User: The target is a DUF2249 domain-containing protein from Oxalobacteraceae.

Target sequence: MRTSTPADDPLQWPATLLDVGGLEAPEPMVRILEALDTLPERGSLRVLIDREPHPLYRVLERYEFRHRTCPTGDGRYELLIWQVPLSSAA

Starting nanobody, numbered sequentially: QVQLVESGGGLVQAGGSLRLSCAASRSDFHFAVMGWYRQAPGKQRELVADILYGIRKRYADSVKGRFTIARDNAKNTAYLQMNSLKPEDTAVYYCNADIVGYGLLDLWGQGTQVTVSS

Predicted starting complex, target first:
């Protein structure tokens, strides 16, 4: 039986909010990496950041995270990061 | 400029253990990922293990349960404990790391030989 639930859509998973605006380099990246280190399989990380973090994307790809980056309209960026569960990727 | 220095390789009998170390030449950098790849003669380089910051780890299926990766972020050093070694583990082991803050710089060590005799 299939249902349309938050568990089936990564964009609807519970999100931990991390606001790294206004921080000096490398602190935004360090805090994002710390959060990813403990991100649960069905959790997501929502990041508010002043500049698009292009260097992060290679790390995300290496550890098989997915992401979506959107401008926020006030000159900053919102980054959503999640990881596909290993059981569903099998 | 930052360099990775590997140590701990050598010759060991099958069933034995080795501990590899990989230390950055400077402690004032943060690394996103540290880990090891290996390459045996005639084969492609393959991921052995890596660690994201301290908790999230990956292992090749062939080494799961036998190898353990850890890192000491204060020393910018990663460790690979290799137990129950098999002749198939014979390879050159290369340390790899990504630098936080530079983002595009992918660092590799010069490699250390591990030889497991039967």
């Amino acid at each position: 039986m299939r249902t349309s639930t938050p568990a089936d859509d990564p964009l609807q998973w519970p999100a931990t909010l991390l606001d790294v605006g206004g921080l000096e380099a490398p602190e935004p990246m360090v805090r994002i990496l710390e959060a990813l280190d403990t991100l649960p399989e069905r959790g997501s990380l929502r990041v508010l950041i002043d500049r698009e973090p292009h260097p992060l994307y290679r790390v995300l790809e290496r550890y098989e995270f997915r992401h979506r980056t959107c401008p926020t309209g006030d000159g900053r960026y919102e980054l959503l990061i999640w990881q596909v569960p290993l059981s569903s990727a099998a | 400029q930052v360099q990775l220095v590997e140590s701990g390789g050598g010759l060991v009998q099958a069933g034995g253990s080795l501990r590899l170390s990989c230390a950055a030449s400077r402690s004032d950098f943060h690394f996103a990922v540290m880990g090891w790849y290996r390459q045996a003669p005639g084969k492609q380089r393959e991921l052995v293990a890596d660690i994201l910051y301290g908790i999230r780890k990956r292992y090749a299926d062939s080494v799961k349960g036998r190898f353990t990766i850890a890192r000491d972020n204060a020393k910018n050093t990663a460790y690979l404990q290799m137990n129950s070694l098999k002749p198939e583990d014979t390879a050159v082991y290369y340390c790899n790391a990504d630098i936080v803050g530079y983002g595009l710089l992918d660092l590799w060590g010069q490699g250390t030989q591990v030889t497991v005799s039967s």

Expert: All structures here, and all verdicts on whether binding rises, falls or holds, are computed rather than measured.

User: The first trial gives the nanobody valine in place of Ile55, isoleucine in place of Arg56 and isoleucine in place of Val100. On the target, Ile55 touches Asp37, and Val100 touches Pro26 and Met29. Arg56 hydrogen-bonds to Leu36, Asp37, Leu39 and Gln83 and rests against Tyr63 and Phe65.

Expert: This is a poorer predicted binder, so the starting design stays. No reliable pose emerges, and no single mutation can be blamed.

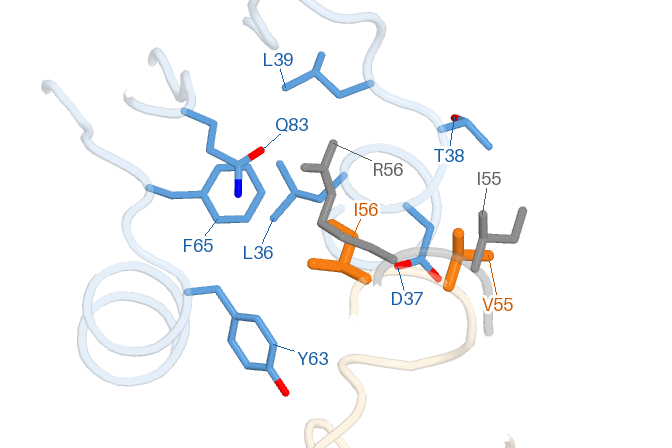
Isoleucine for Arg56 and valine for Ile55 near target Asp37 and Tyr63, with old side chains gray, new ones orange and target residues blue. Here and below, any dashes link polar atoms that lie close in one sampled model; the discussion ignores those that don't recur across predictions.

User: What about just isoleucine in place of Arg56, with its hydrogen-bond network?

Expert: Predicted binding is about the same, and arginine stays. Isoleucine keeps target Asp37 and Tyr63 but loses the side-chain hydrogen bonds, suggesting these are individually dispensable.

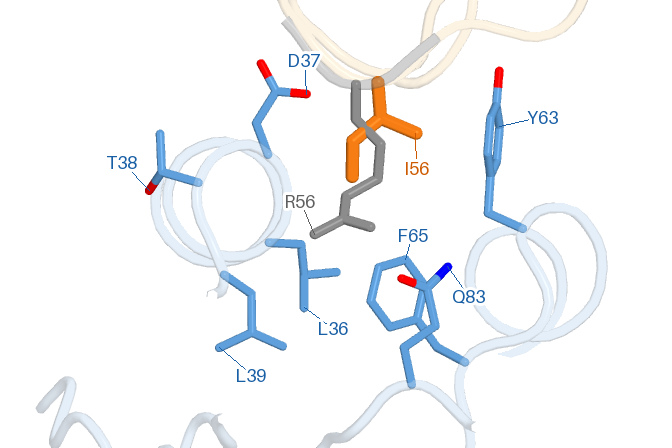
Isoleucine for Arg56, near target Asp37, Tyr63 and Gln83.

User: And isoleucine in place of Leu52, which lies against target Tyr63 and hydrogen-bonds to it through the backbone?

Expert: That makes a poorer predicted binder, with no dependable pose. Branching close to the backbone may fit badly here.

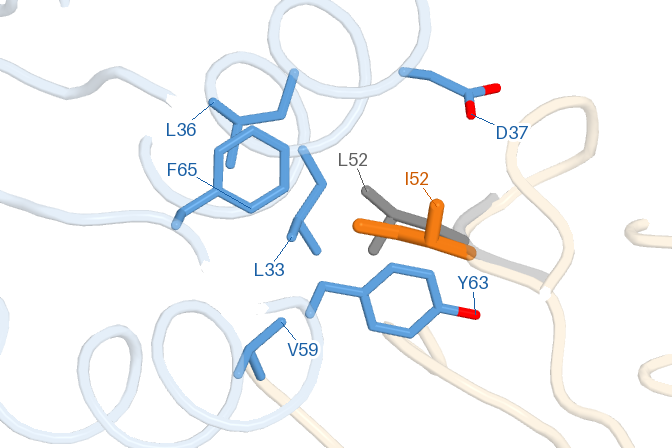
Isoleucine for Leu52, near target Leu36 and Tyr63.

User: Tyrosine in place of the same Leu52, beside target Tyr63?

Expert: It too is a poorer predicted binder, without a trustworthy pose. A rigid ring is perhaps too bulky, and leucine remains.

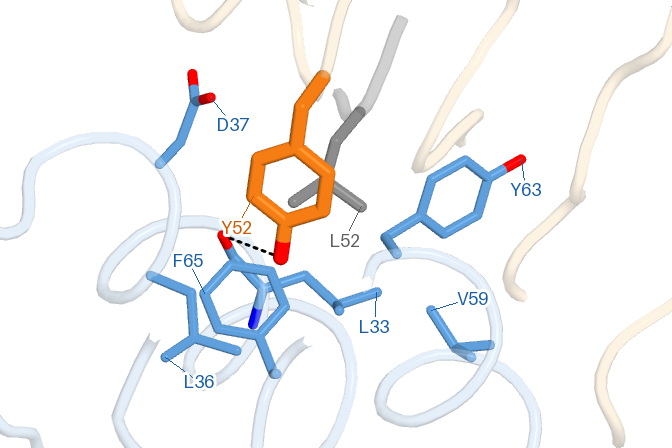
Tyrosine for Leu52, near target Val59 and Tyr63.

User: Next is lysine in place of Ile55, which touches target Asp37 and makes a backbone hydrogen bond to it.

Expert: The result is a better predicted binder and becomes the best design so far. Lysine keeps those contacts and reaches target Thr38. A long, positive side chain plausibly suits this acidic spot, though no salt bridge appears.

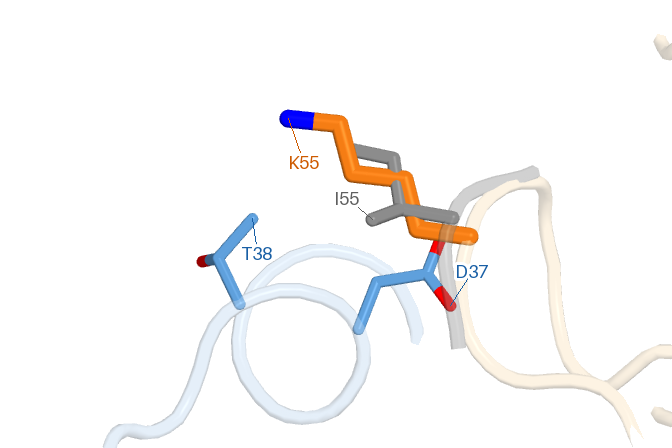
Lysine for Ile55, near target Asp37 and Thr38.

User: How about isoleucine in place of Val100, in CDR3, which now touches target Met29?

Expert: Predicted binding holds level, so valine stays. Isoleucine adds target Pro26 and Leu33, but the nanobody's Ala32 loses Leu33 and Val59, possibly cancelling the gain.

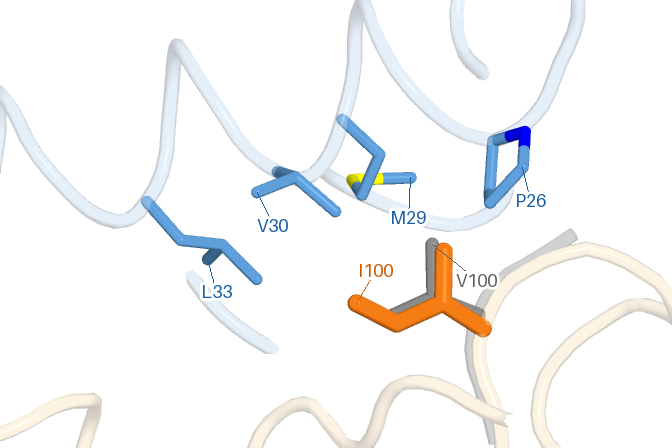
Isoleucine for Val100, near target Pro26, Met29 and Leu33.

User: Now take isoleucine in place of Ala32, asparagine in place of Tyr53 and tryptophan in place of Lys57. On the target, Ala32 touches Leu33 and Val59, Tyr53 touches Leu33 and Glu34, and Lys57 grazes Tyr63.

Expert: Together they give a poorer predicted binder and are dropped. Asparagine hydrogen-bonds to target Asp37, while the other two keep their partners. The nanobody's Asp50 and Gly54 lose backbone hydrogen bonds, so CDR2 may sit less well.

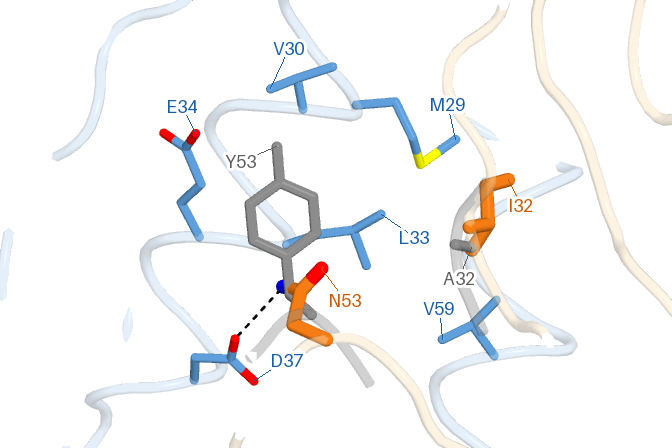
Asparagine for Tyr53 and isoleucine for Ala32, near target Leu33, Asp37 and Val59.

User: What of leucine in place of Gly54, whose backbone hydrogen-bonds to target Asp37?

Expert: It is neither a better nor a poorer predicted binder, and glycine stays. The bond survives, and the added side chain apparently finds nothing to grip.

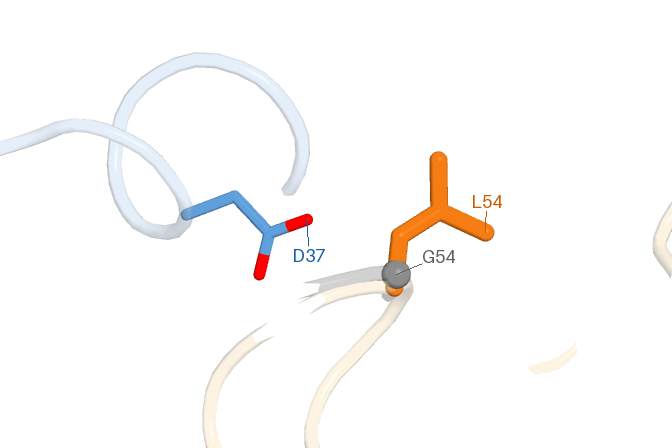
Leucine for Gly54, near target Asp37.

User: Threonine in place of Gly103, which only brushes target Pro55?

Expert: The prediction is essentially unchanged, so it is not adopted. Threonine also just brushes Pro55, probably too lightly to matter.

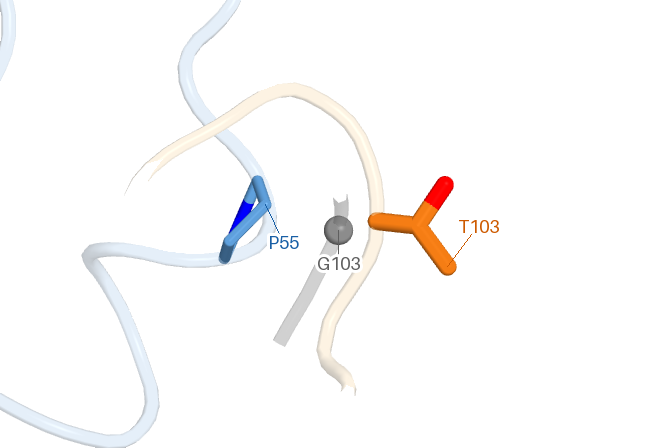
Threonine for Gly103, near target Pro55.

User: Consider phenylalanine in place of Ile51, isoleucine in place of Arg56 and serine in place of Asp106. Ile51 has a backbone hydrogen bond to target Tyr63, Arg56 has its network, and Asp106 forms a salt bridge with target Arg58.

Expert: A poorer predicted binder results, and none is kept. Phenylalanine preserves the backbone bond, but isoleucine retains only target Tyr63 and Phe65, and serine makes no lasting contact. The combined polar losses may be responsible.

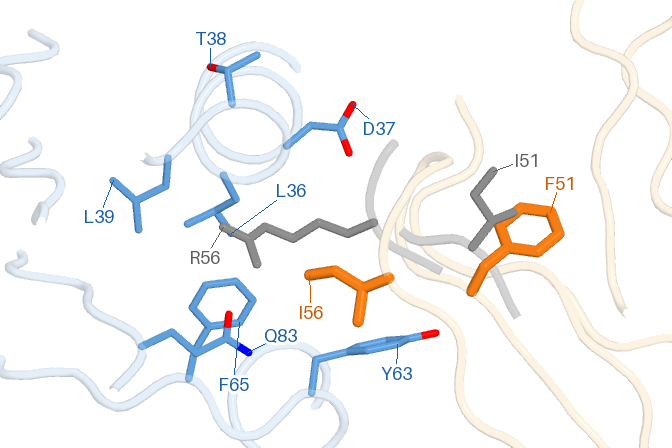
Isoleucine for Arg56 and phenylalanine for Ile51, near target Tyr63 and Phe65.

User: And arginine in place of Lys55, which touches target Asp37 and Thr38?

Expert: The two are comparable predicted binders, so lysine stays. Arginine makes the same contacts, suggesting either long, positive side chain serves.

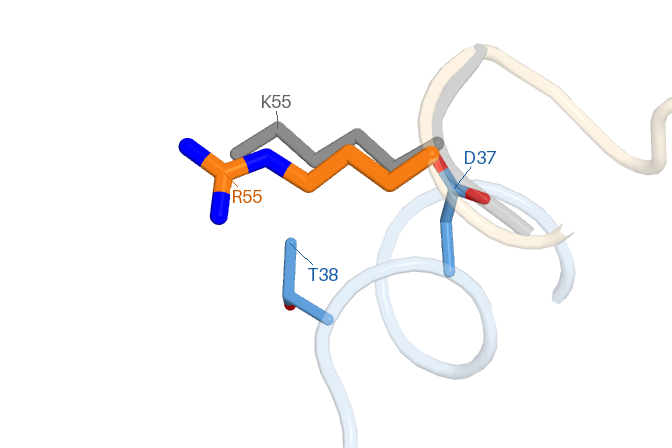
Arginine for Lys55, near target Asp37 and Thr38.

User: Then serine in place of the nanobody's own Arg58? It touches target Tyr63 and hydrogen-bonds to the backbone of target Arg62, close to that residue's like charge.

Expert: Serine yields a poorer predicted binder and is discarded. It keeps Tyr63 but loses the hydrogen bond. Arginine's reach seems to outweigh the repulsion.

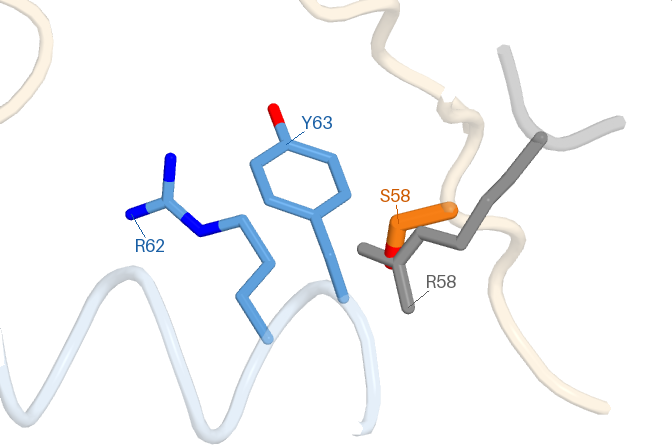
Serine for nanobody Arg58, near target Arg62 and Tyr63.

User: What happens with aspartate in place of Tyr53, alanine in place of Gly54 and isoleucine in place of Arg56? Tyr53 touches target Leu33 and Glu34, while the other two hydrogen-bond to target Asp37.

Expert: This is a far poorer predicted binder, and it is set aside. Without a credible pose, contacts cannot explain why.

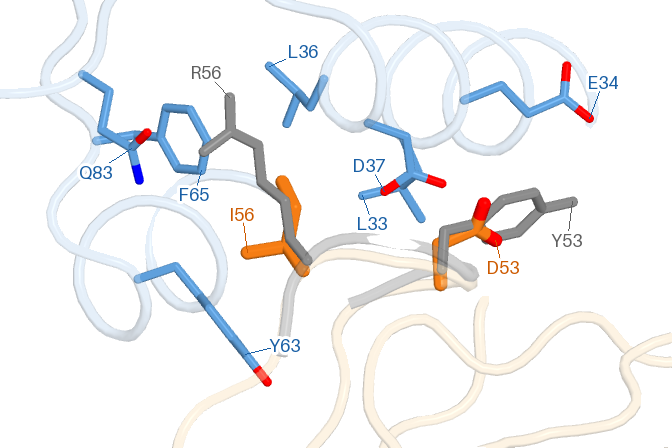
Isoleucine for Arg56 and aspartate for Tyr53, near target Glu34, Asp37 and Tyr63.

User: In CDR3, take glutamate in place of Asp98, glutamate in place of Tyr102 and threonine in place of Gly103. Asp98 forms a salt bridge with target Arg62, Tyr102 has no stable contact, and Gly103 grazes target Pro55.

Expert: These make a better predicted binder, and all enter the best design so far. Glu98 bridges to both Arg58 and Arg62 of the target, though the nanobody's Asp50 loses its bridge to Arg62. Glu102 and Thr103 only skim Pro55. Glutamate's extra reach at 98 may help, but no trial isolates it.

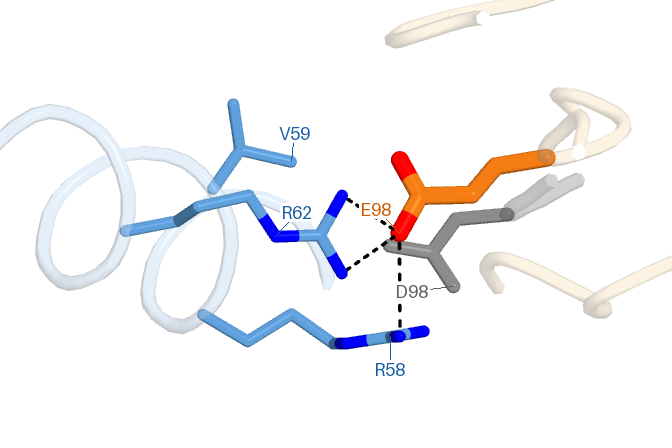
Glutamate for Asp98, near target Arg58 and Arg62.

User: What about aspartate in place of Tyr53 alone? The tyrosine now touches target Glu34 and Asp37.

Expert: It is a better predicted binder and takes over as the best design so far. Aspartate sits against the like-charged Asp37, which cannot explain the gain. Elsewhere, the nanobody's Leu52 reaches target Val59, Lys55 hydrogen-bonds to target Leu39's backbone, and Glu102 meets target Ala25. Removing the ring may let the nanobody settle differently.

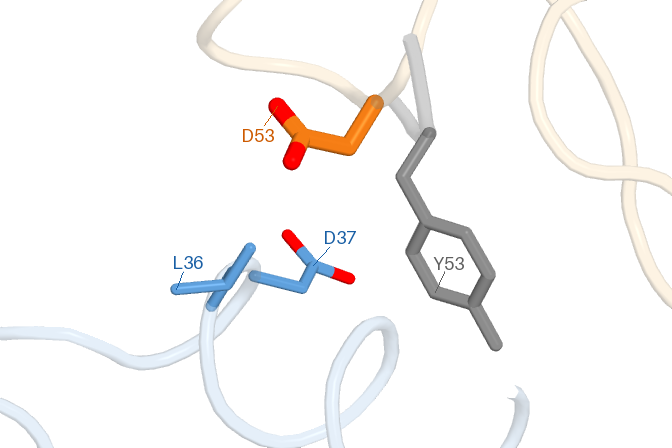
Aspartate for Tyr53, near target Leu36 and Asp37, with the old binder laid onto the new pose.

User: Next come leucine in place of Gly54, isoleucine in place of Arg56 and isoleucine in place of Val100. On the target, Gly54 grazes Asp37, Arg56 hydrogen-bonds to Leu36 and Gln83, and Val100 touches Met29 and Val30.

Expert: The combination is a poorer predicted binder and is dropped, although each mutation was neutral alone in earlier designs. Leu54 gains a backbone bond to target Asp37, and Ile100 trades Val30 for Pro26. Ile56 makes only nonpolar contacts, and the nanobody's Ile51 and Lys55 lose their bonds to target Tyr63 and Leu39. These losses may add up.

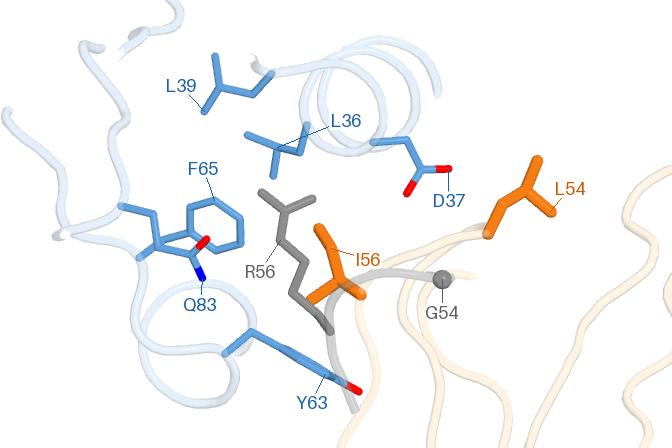
Isoleucine for Arg56 and leucine for Gly54, near target Leu36, Asp37 and Gln83.

User: How does lysine in place of Leu52 fare? Leucine now touches target Val59 and Tyr63.

Expert: Predicted binding is much the same, and leucine stays. Lysine keeps Tyr63, forms a salt bridge with target Asp37 and hydrogen-bonds to target Leu33's backbone, while the nanobody's Lys55 loses its bond to Leu39. A flexible chain may fit where isoleucine and tyrosine do not.

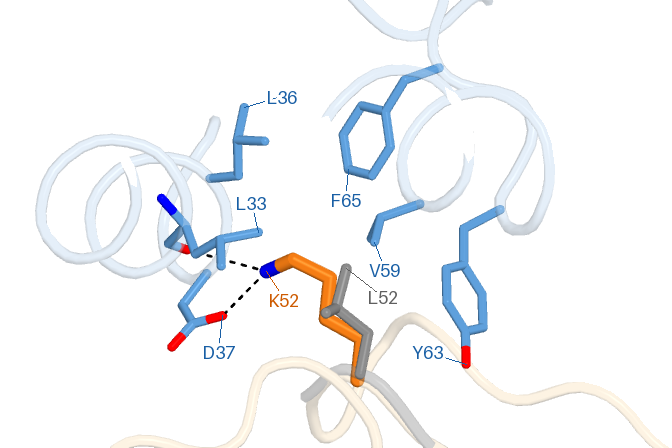
Lysine for Leu52, near target Leu33, Asp37 and Tyr63.

User: And threonine in place of Gly101, which lightly touches target Ala25 and Pro26?

Expert: It is an equivalent predicted binder, so glycine remains. Threonine merely grazes Pro26, suggesting a peripheral position.

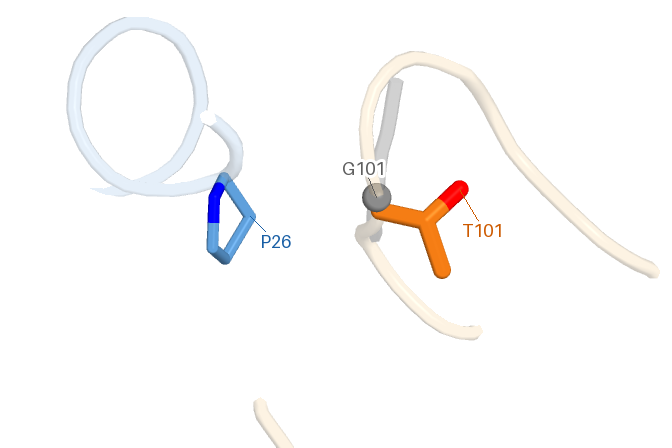
Threonine for Gly101, near target Pro26.

User: Which design is best overall?

Expert: The one carrying Asp53, Lys55, Glu98, Glu102 and Thr103. It is a far better predicted binder than the start, with moderate confidence in its modelled interface.

Final sequence: QVQLVESGGGLVQAGGSLRLSCAASRSDFHFAVMGWYRQAPGKQRELVADILDGKRKRYADSVKGRFTIARDNAKNTAYLQMNSLKPEDTAVYYCNAEIVGETLLDLWGQGTQVTVSS

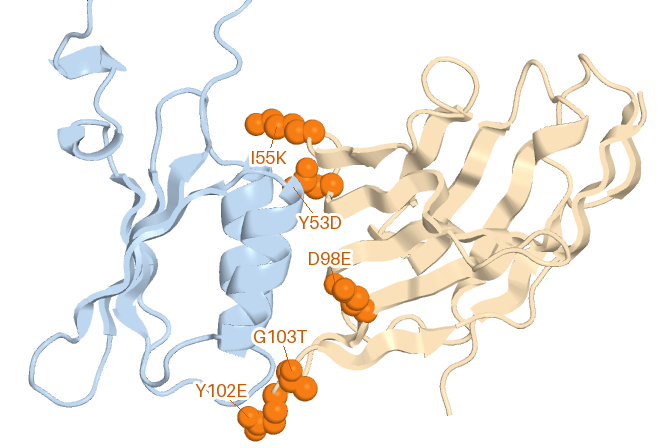
The final complex, with the target pale blue, the binder pale orange and side chains that differ from the start as orange spheres.

User: What does this target want from a binder?

Expert: The predictions favor CDR2 gathered around target Tyr63 and the stretch from Leu36 to Leu39. On the nanobody, that means leucine or flexible lysine at 52, aspartate over tyrosine at 53, lysine or arginine at 55, and arginine at 58. Arg56 is worth keeping: isoleucine there is tolerated alone, but every combination containing it fares worse.

In CDR3, they favor an acidic residue at 98 facing target Arg62, with Glu98, Glu102 and Thr103 supported as a set. Nonpolar Val100 and Leu104 cover target Met29.

They disfavor isoleucine or tyrosine at 52, serine at 58, and removing several polar contacts at once. Extra bulk alone at 54, 100, 101 or 103 brings no predicted gain.